# Shaping a nanobody against an N-acetyltransferase domain

The binder covers a mostly helical surface and an adjoining loop on an N-acetyltransferase domain-containing protein from Actinomycetota. Hydrophobic side chains lie among histidines here, with acidic residues nearby.

Target sequence: MPLLVDPVIAPEQFSNTTQPTLRTDVIVLRPWTERDAAAIVAAYQEPAIQRWHVRAMTSAEALHWILDAHTSWSEGTAASWAVEVDGAMAGRMTLKLQPAFGGAVASYWTCRWASGRGIAPRGLIAATSWAFEAGFHRIELEHSTANPASCRVAAKAGFEAEGTRRSAMLHADGWHDMHVHARIAGGR

Starting nanobody: EVQLLESGGGEVQPGGSLRLSCAASGFTFSKDYMSWYRQAPGKQREWVSIISPGGLAFYAESVKGRFTISRDNAKNTLYLQMSSLRAEDTAVYYCARIERPSLGSPNYKLHLYWGQGTLVTVKP

A model of the two together, with the target as the first chain:
Amino acid sequence: MPLLVDPVIAPEQFSNTTQPTLRTDVIVLRPWTERDAAAIVAAYQEPAIQRWHVRAMTSAEALHWILDAHTSWSEGTAASWAVEVDGAMAGRMTLKLQPAFGGAVASYWTCRWASGRGIAPRGLIAATSWAFEAGFHRIELEHSTANPASCRVAAKAGFEAEGTRRSAMLHADGWHDMHVHARIAGGR
Amino acid sequence: EVQLLESGGGEVQPGGSLRLSCAASGFTFSKDYMSWYRQAPGKQREWVSIISPGGLAFYAESVKGRFTISRDNAKNTLYLQMSSLRAEDTAVYYCARIERPSLGSPNYKLHLYWGQGTLVTVKP
């Protein structure tokens, strides 16, 4: 059954392609590798990361997660990068992709050892620039209203506030309201 | 109902080879991650290898270079080719299905489904 509009990006556009490495003067966003598994396990032991990304991982689960990142790229459902600073994994930048609708949703964290260095906003800028060049129109992110650091990251990356989703996400301490931010291709 | 049936276990001399198979049914095999685990006598079950729907594979350090995981999506069958076997590889080997979670979901949750296992004995 045809839609009244064409897909913005063909879902097959990413099949059999290599996920790019995005290089800046400060950070590198690269595909995840098997060697990142230990750093991922350690990151999910950090209380600050667990606070907003409610999970922990074993080494086997981290390896599965890395494999899923590669599969999701090939399927056009996610672009997930390891954020590298000074040769070490310093964070995660993931865009959950909806190519047919031209949309994506960002999710990210920064390791404590690399915090306070502008890693997250730089990574978000790089990933959204990639997404706009790939033809995506709208990039969203959400964060708990109790997480003002994420609000500052969104602002630094040029995202505009669009509202609050009431009681939208369950965390360990209960239901959280979620701020919604977005960037639109062409600066609208 | 998910069903996983391992076969191919047996006795082998050190340095020998075995090929394990796992026949799968009750789910869309070609869409899921598949894995091998093993449990030696008196030890906890440990991860051995994992393979993605598209065939990308990772291995536990203890078996890297000696074991090869593969899959035949047309036959709904998972394989483990074991070579250069050692006494410490003696264990019951389990096929596992990992229901695919959504990447980046705040509710990411890994669900494993197990077979009955097949015994591999490497003689001392």

Numbering is sequential along each chain and follows no antibody scheme. At the start, binder Y33, I50, L56 and F58 surround target L67, while the third binding loop, CDR3, reaches target H64, W65 and D68. Every structure and outcome here comes from computation, and none has been measured in an assay. All mutations are in the binder.

## 1. S52G + G54I + P101I

In CDR2, S52 grazes target L67 and T71, and G54 has no stable contact. P101 in CDR3 brushes target D68. The variant is a predicted gain and becomes the running best. I54 now rests against target H70, though binder W47 leaves target A60. The added hydrophobic surface may help, but its effect cannot be separated from the other mutations.

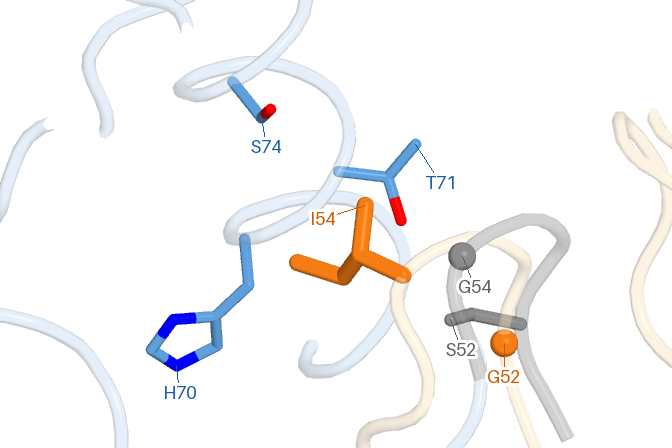
G54I and S52G with target H70, T71 and S74, showing old side chains in gray, new ones in orange and target residues in blue. Each close-up shows one of several predicted models, with close polar atoms joined by dashes; the text counts only contacts that most of the models share.

## 2. P53R + G104L

P53 in CDR2 lies against target T71, and G104 in CDR3 skims target K96. The calculation disfavors the pair. R53 keeps that contact and forms a salt bridge with target E75, but L104 finds no partner and binder I54 loses target H70. Removing proline may reshape CDR2 at a cost the salt bridge cannot repay.

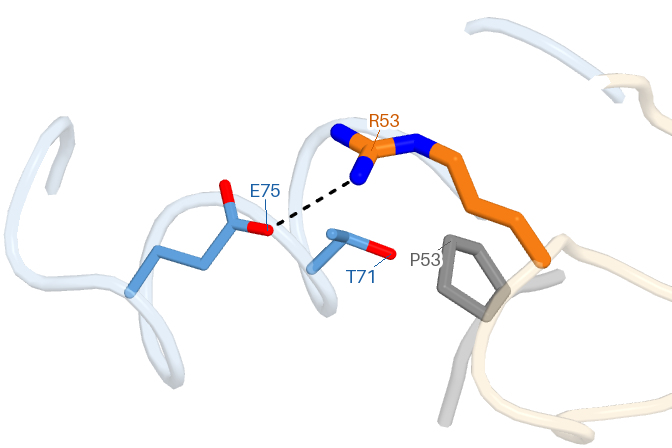
P53R with target T71 and E75.

## 3. I50L + I51K + L103Y

In CDR2, I50 meets target H64 and L67, while I51 only grazes the latter. L103 in CDR3 leans on target W65 and D68. The result is a predicted loss. L50 keeps the same partners, and Y103 spreads onto target A69, A78, S80 and T94, hydrogen-bonding to S80. These richer contacts do not explain the loss.

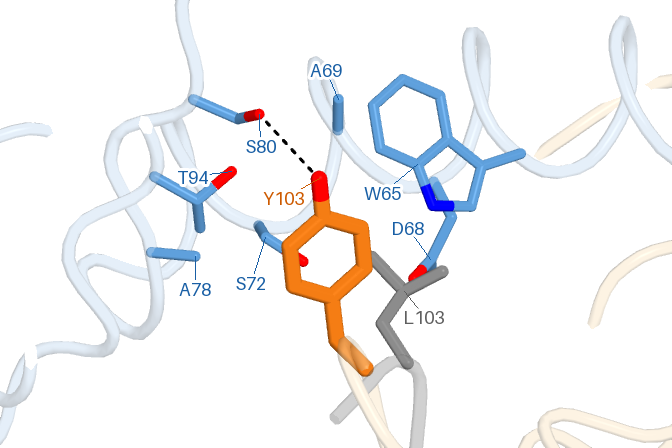
L103Y with target W65, D68, S80 and their neighbors.

## 4. F58V + R100Y + L103D

F58 in CDR2 covers target E34, L63, I66 and L67. In CDR3, R100 forms salt bridges with target D68 and E75, and L103 contacts target W65 and D68. The predicted loss is large. The binder can no longer be placed reliably, so its new contacts are unknown. Plausibly, valine covers too little, while losing arginine and adding aspartate suits the acidic surface poorly.

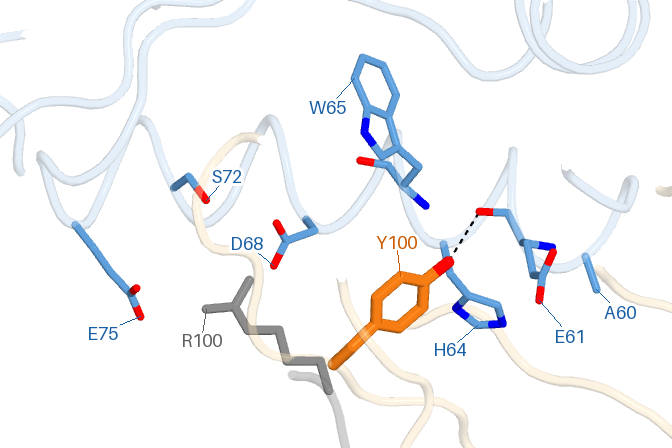
R100Y with target residues including H64, D68 and E75.

## 5. Y33L + F58I + S105L

Y33 in CDR1 lies across target H64, L67 and D68 and hydrogen-bonds to D68 and T71. Binder F58 covers the patch around target L63, and S105 in CDR3 makes a backbone hydrogen bond to target R55. This combination is predicted to be severely damaging, and no dependable complex emerges. Aliphatic side chains may be poor substitutes for the rings, and leucine lacks tyrosine's hydroxyl.

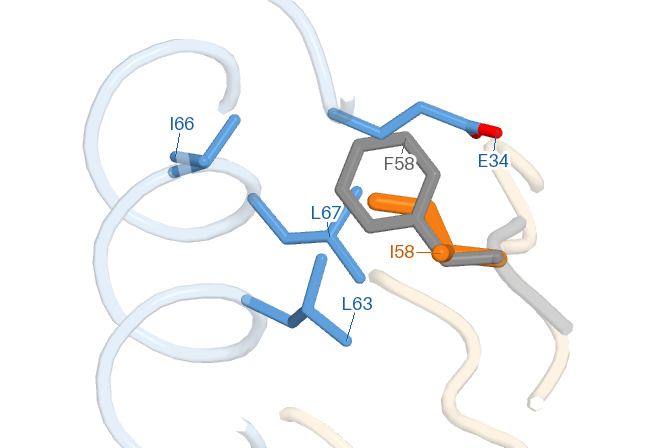
F58I with target E34, L63, I66 and L67.

## 6. Y33R + I54T + G104M

Y33 hydrogen-bonds to target D68 and T71, I54 rests on target H70, and G104 skims target K96. The variant is disfavored by the calculation. R33 still reaches target L67 and D68 but loses the hydrogen bonds and the contact with target H64. T54 and M104 make only glancing contacts. A complementary charge near target D68 apparently cannot make up for the lost fit.

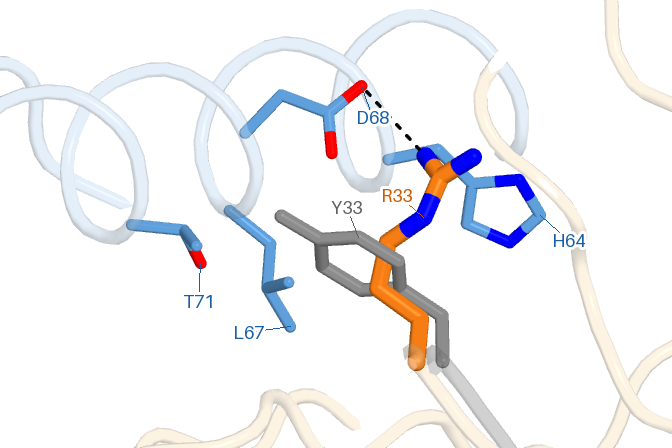
Y33R with target H64, L67, D68 and T71.

## 7. Y33W + I50V + I51W

Y33 and I50 both press against target H64 and L67, with I51 at the margin. A large predicted loss follows, and the binder's placement becomes uncertain. The bulky tryptophans may crowd the loops while valine leaves a gap, though there is no trustworthy structure to check this against.

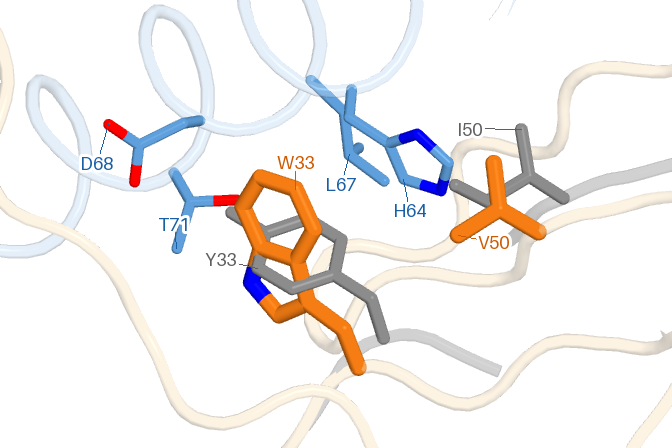
Y33W and I50V with target H64, L67, D68 and T71.

## 8. G52M + Y59N + L103H

In CDR2, G52 lightly touches target L67 and Y59 brushes target E34. Binder L103 sits against target W65 and D68. The calculation strongly disfavors this set and cannot settle on a complex. Methionine might not fit where glycine sits, but the cause remains open.

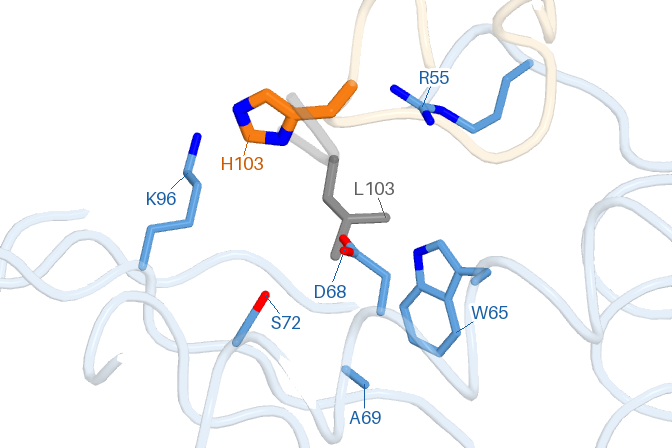
L103H, with the variant laid onto the earlier design's pose, near target residues including W65, D68 and K96.

## 9. Y59F + G104A + L110G

Y59 and G104 graze target E34 and K96, respectively, while L110 in CDR3 lies against target E61 and H64. The mutations are predicted to be tolerated, with no clear change, so variant 1 remains the running best. G110 loses the leucine's contacts, but A104 settles against target K96, binder I101 meets target H64, and binder R100 hydrogen-bonds to target S72. These changes may cancel out.

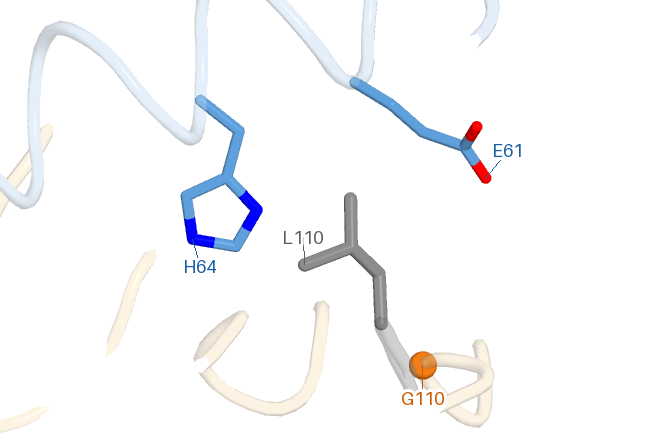
L110G with target E61 and H64.

## 10. L112F

L112, near the end of CDR3, has no consistent contact with the target. The mutation is predicted to be advantageous and joins the running best. F112 only brushes target A60. Elsewhere, binder I54 gains target T71 and binder Y108 gains a backbone hydrogen bond to target R55, while binder I50 leaves target H64. This lone mutation earns the credit, perhaps by adjusting how the loops sit.

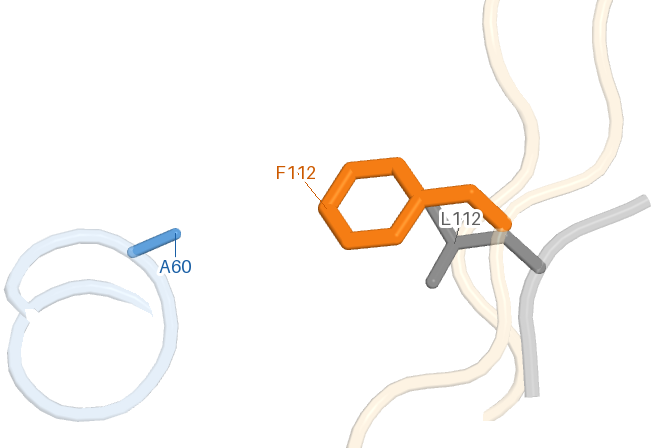
L112F with target A60.

## 11. R100S + Y108K

R100 pairs with acidic target D68 and E75. Y108, also in CDR3, nestles among target R55, H64 and W65 and hydrogen-bonds with each. Replacing both brings a predicted loss. S100 merely grazes target H64, and K108 keeps only the backbone bond to target R55. The missing salt bridges, the missing ring or both probably account for it.

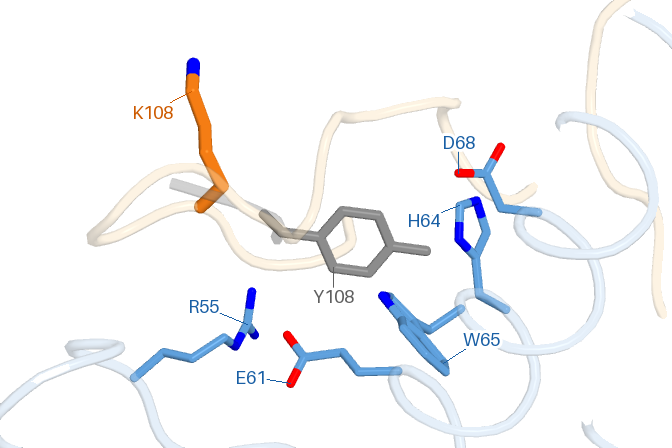
Y108K with target R55, E61, H64, W65 and D68.

## 12. S105I + P106A

These CDR3 residues make faint contact with target R55 and V54, respectively. The predicted effect is neutral, and the pair is not carried forward. Neither new residue engages the target. Binder N107 gains a hydrogen bond to the backbone of target V54, while binder R100 loses target E75, among other shifts that seem to balance.

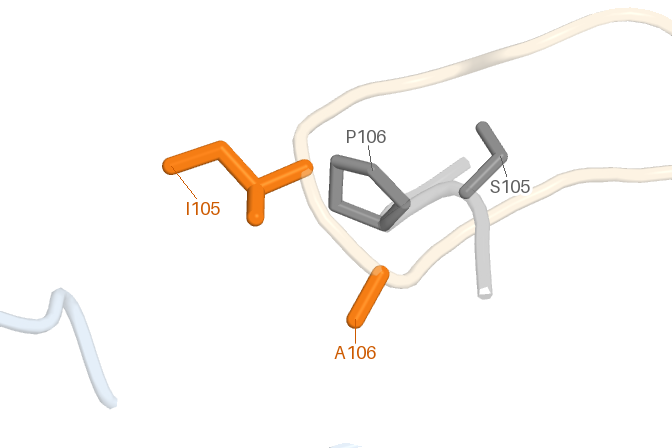
S105I and P106A, with the old binder laid onto the new pose and no target residue close enough to draw.

## 13. D32S + L103G

D32 in CDR1 has no regular target partner. L103 contacts target W65 and D68, with a backbone hydrogen bond to the latter. The predicted gain is large, making this the running best. Neither S32 nor G103 holds a target contact. Binder P106 gains target V54, but some polar interactions disappear, so contacts alone do not explain the gain. Glycine may let CDR3 relax, or removing aspartate may ease repulsion from the acidic surface.

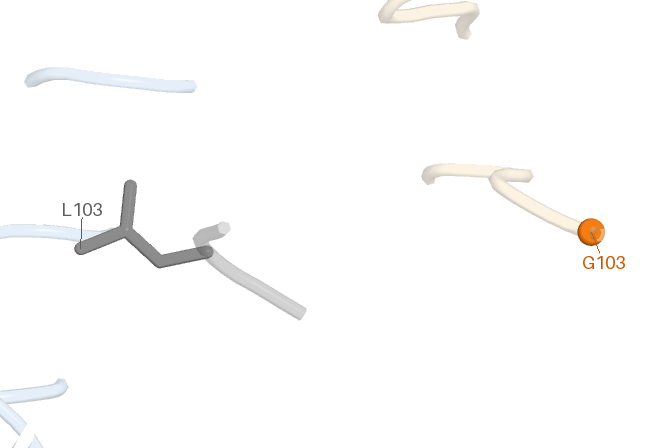
L103G, with the old binder laid onto the new pose and no target residue near enough to show.

## 14. G52S + I54R + L110I

G52 skims target L67, I54 covers target H70, T71 and S74, and binder L110 spans target A60, E61 and H64. The calculation heavily disfavors the variant. I110 retains its partners, whereas R54 turns to a salt bridge with target E75. Binder Y33 no longer lies against target D68, and binder F58 leaves target L63. The CDR2 changes may pull the central aromatics out of position.

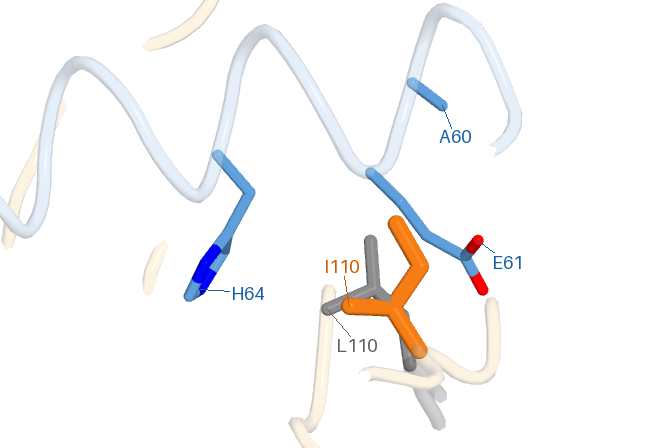
L110I with target A60, E61 and H64.

## 15. I98L + N107S + H111Q

Within CDR3, I98 rests on target H64, N107 brushes target V54, and H111 has no lasting contact. This variant is favored by the calculation and becomes the running best. The new side chains touch little, yet binder P106 and L110 gain backbone hydrogen bonds to target R55 and E61, respectively, and binder Y108 settles against target R55. The benefit probably comes through loop shape.

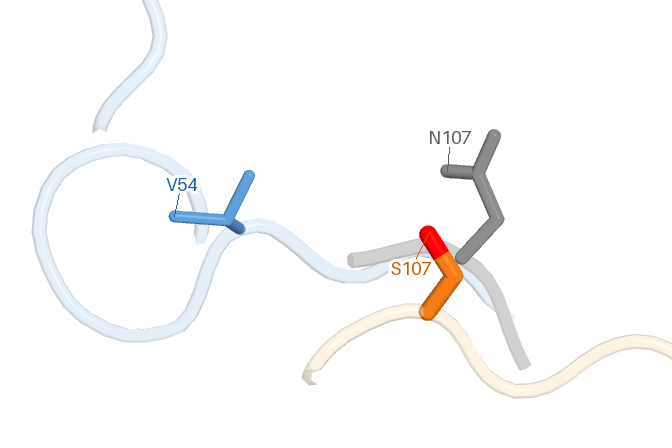
N107S with target V54.

## 16. F58D + R100G + S105D

F58 still covers target E34, L63, I66 and L67. Binder R100 now sits near the like-charged target R55, and binder S105 has no stable partner. The combination is predicted to be highly damaging, leaving no credible placement. Aspartate at position 58 would face hydrophobic residues and a glutamate, a likely mismatch, and all three mutations make the binder more negative.

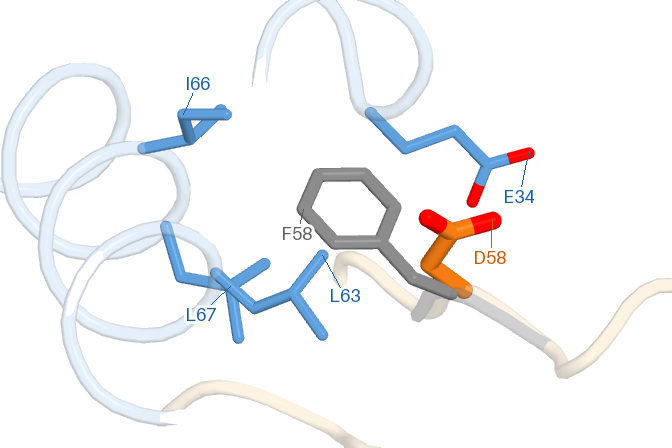
F58D, with the variant laid onto the earlier design's pose, beside target E34, L63, I66 and L67.

## What this target wants from a binder

The best design overall is variant 15, a large predicted gain over the start with a confidently modelled interface. It carries D32S + S52G + G54I + I98L + P101I + L103G + N107S + H111Q + L112F.

Final nanobody: EVQLLESGGGEVQPGGSLRLSCAASGFTFSKSYMSWYRQAPGKQREWVSIIGPIGLAFYAESVKGRFTISRDNAKNTLYLQMSSLRAEDTAVYYCARLERISGGSPSYKLQFYWGQGTLVTVKP

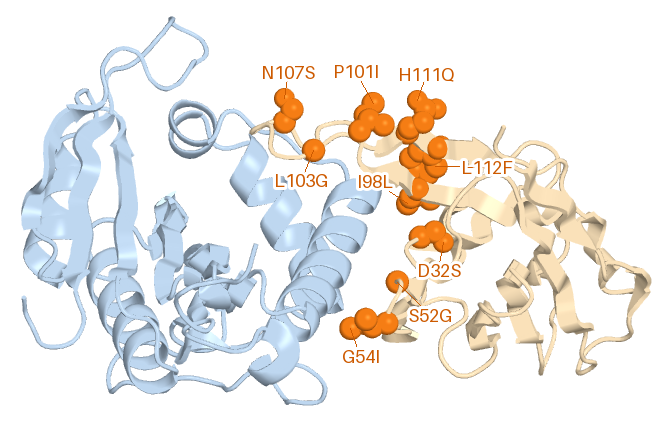
The final complex, with the target pale blue, the binder pale orange and side chains that differ from the start as orange spheres.

The predictions favor aromatic side chains along the target helix. Binder F58 covers target L63, I66 and L67, binder Y33 combines packing with a hydrogen bond to target D68, and binder Y108 lies against target H64 and W65. Every variant replacing one of these rings is disfavored, though each also carries other mutations.

Around them, the favored design places aliphatic residues: binder I50 and L56 on target L67, binder I54 on target H70, and binder L110 on target E61 and H64, although that leucine appears dispensable. Designs with glycine at binder position 103, serine at 32 and phenylalanine at 112 are favored despite little direct contact there.

The predictions argue against adding acidic residues opposite this surface, and against the variants that reach for target E75 with an arginine in CDR2. They favor preserving the aromatic center and letting CDR3 settle beside it over simply adding contacts.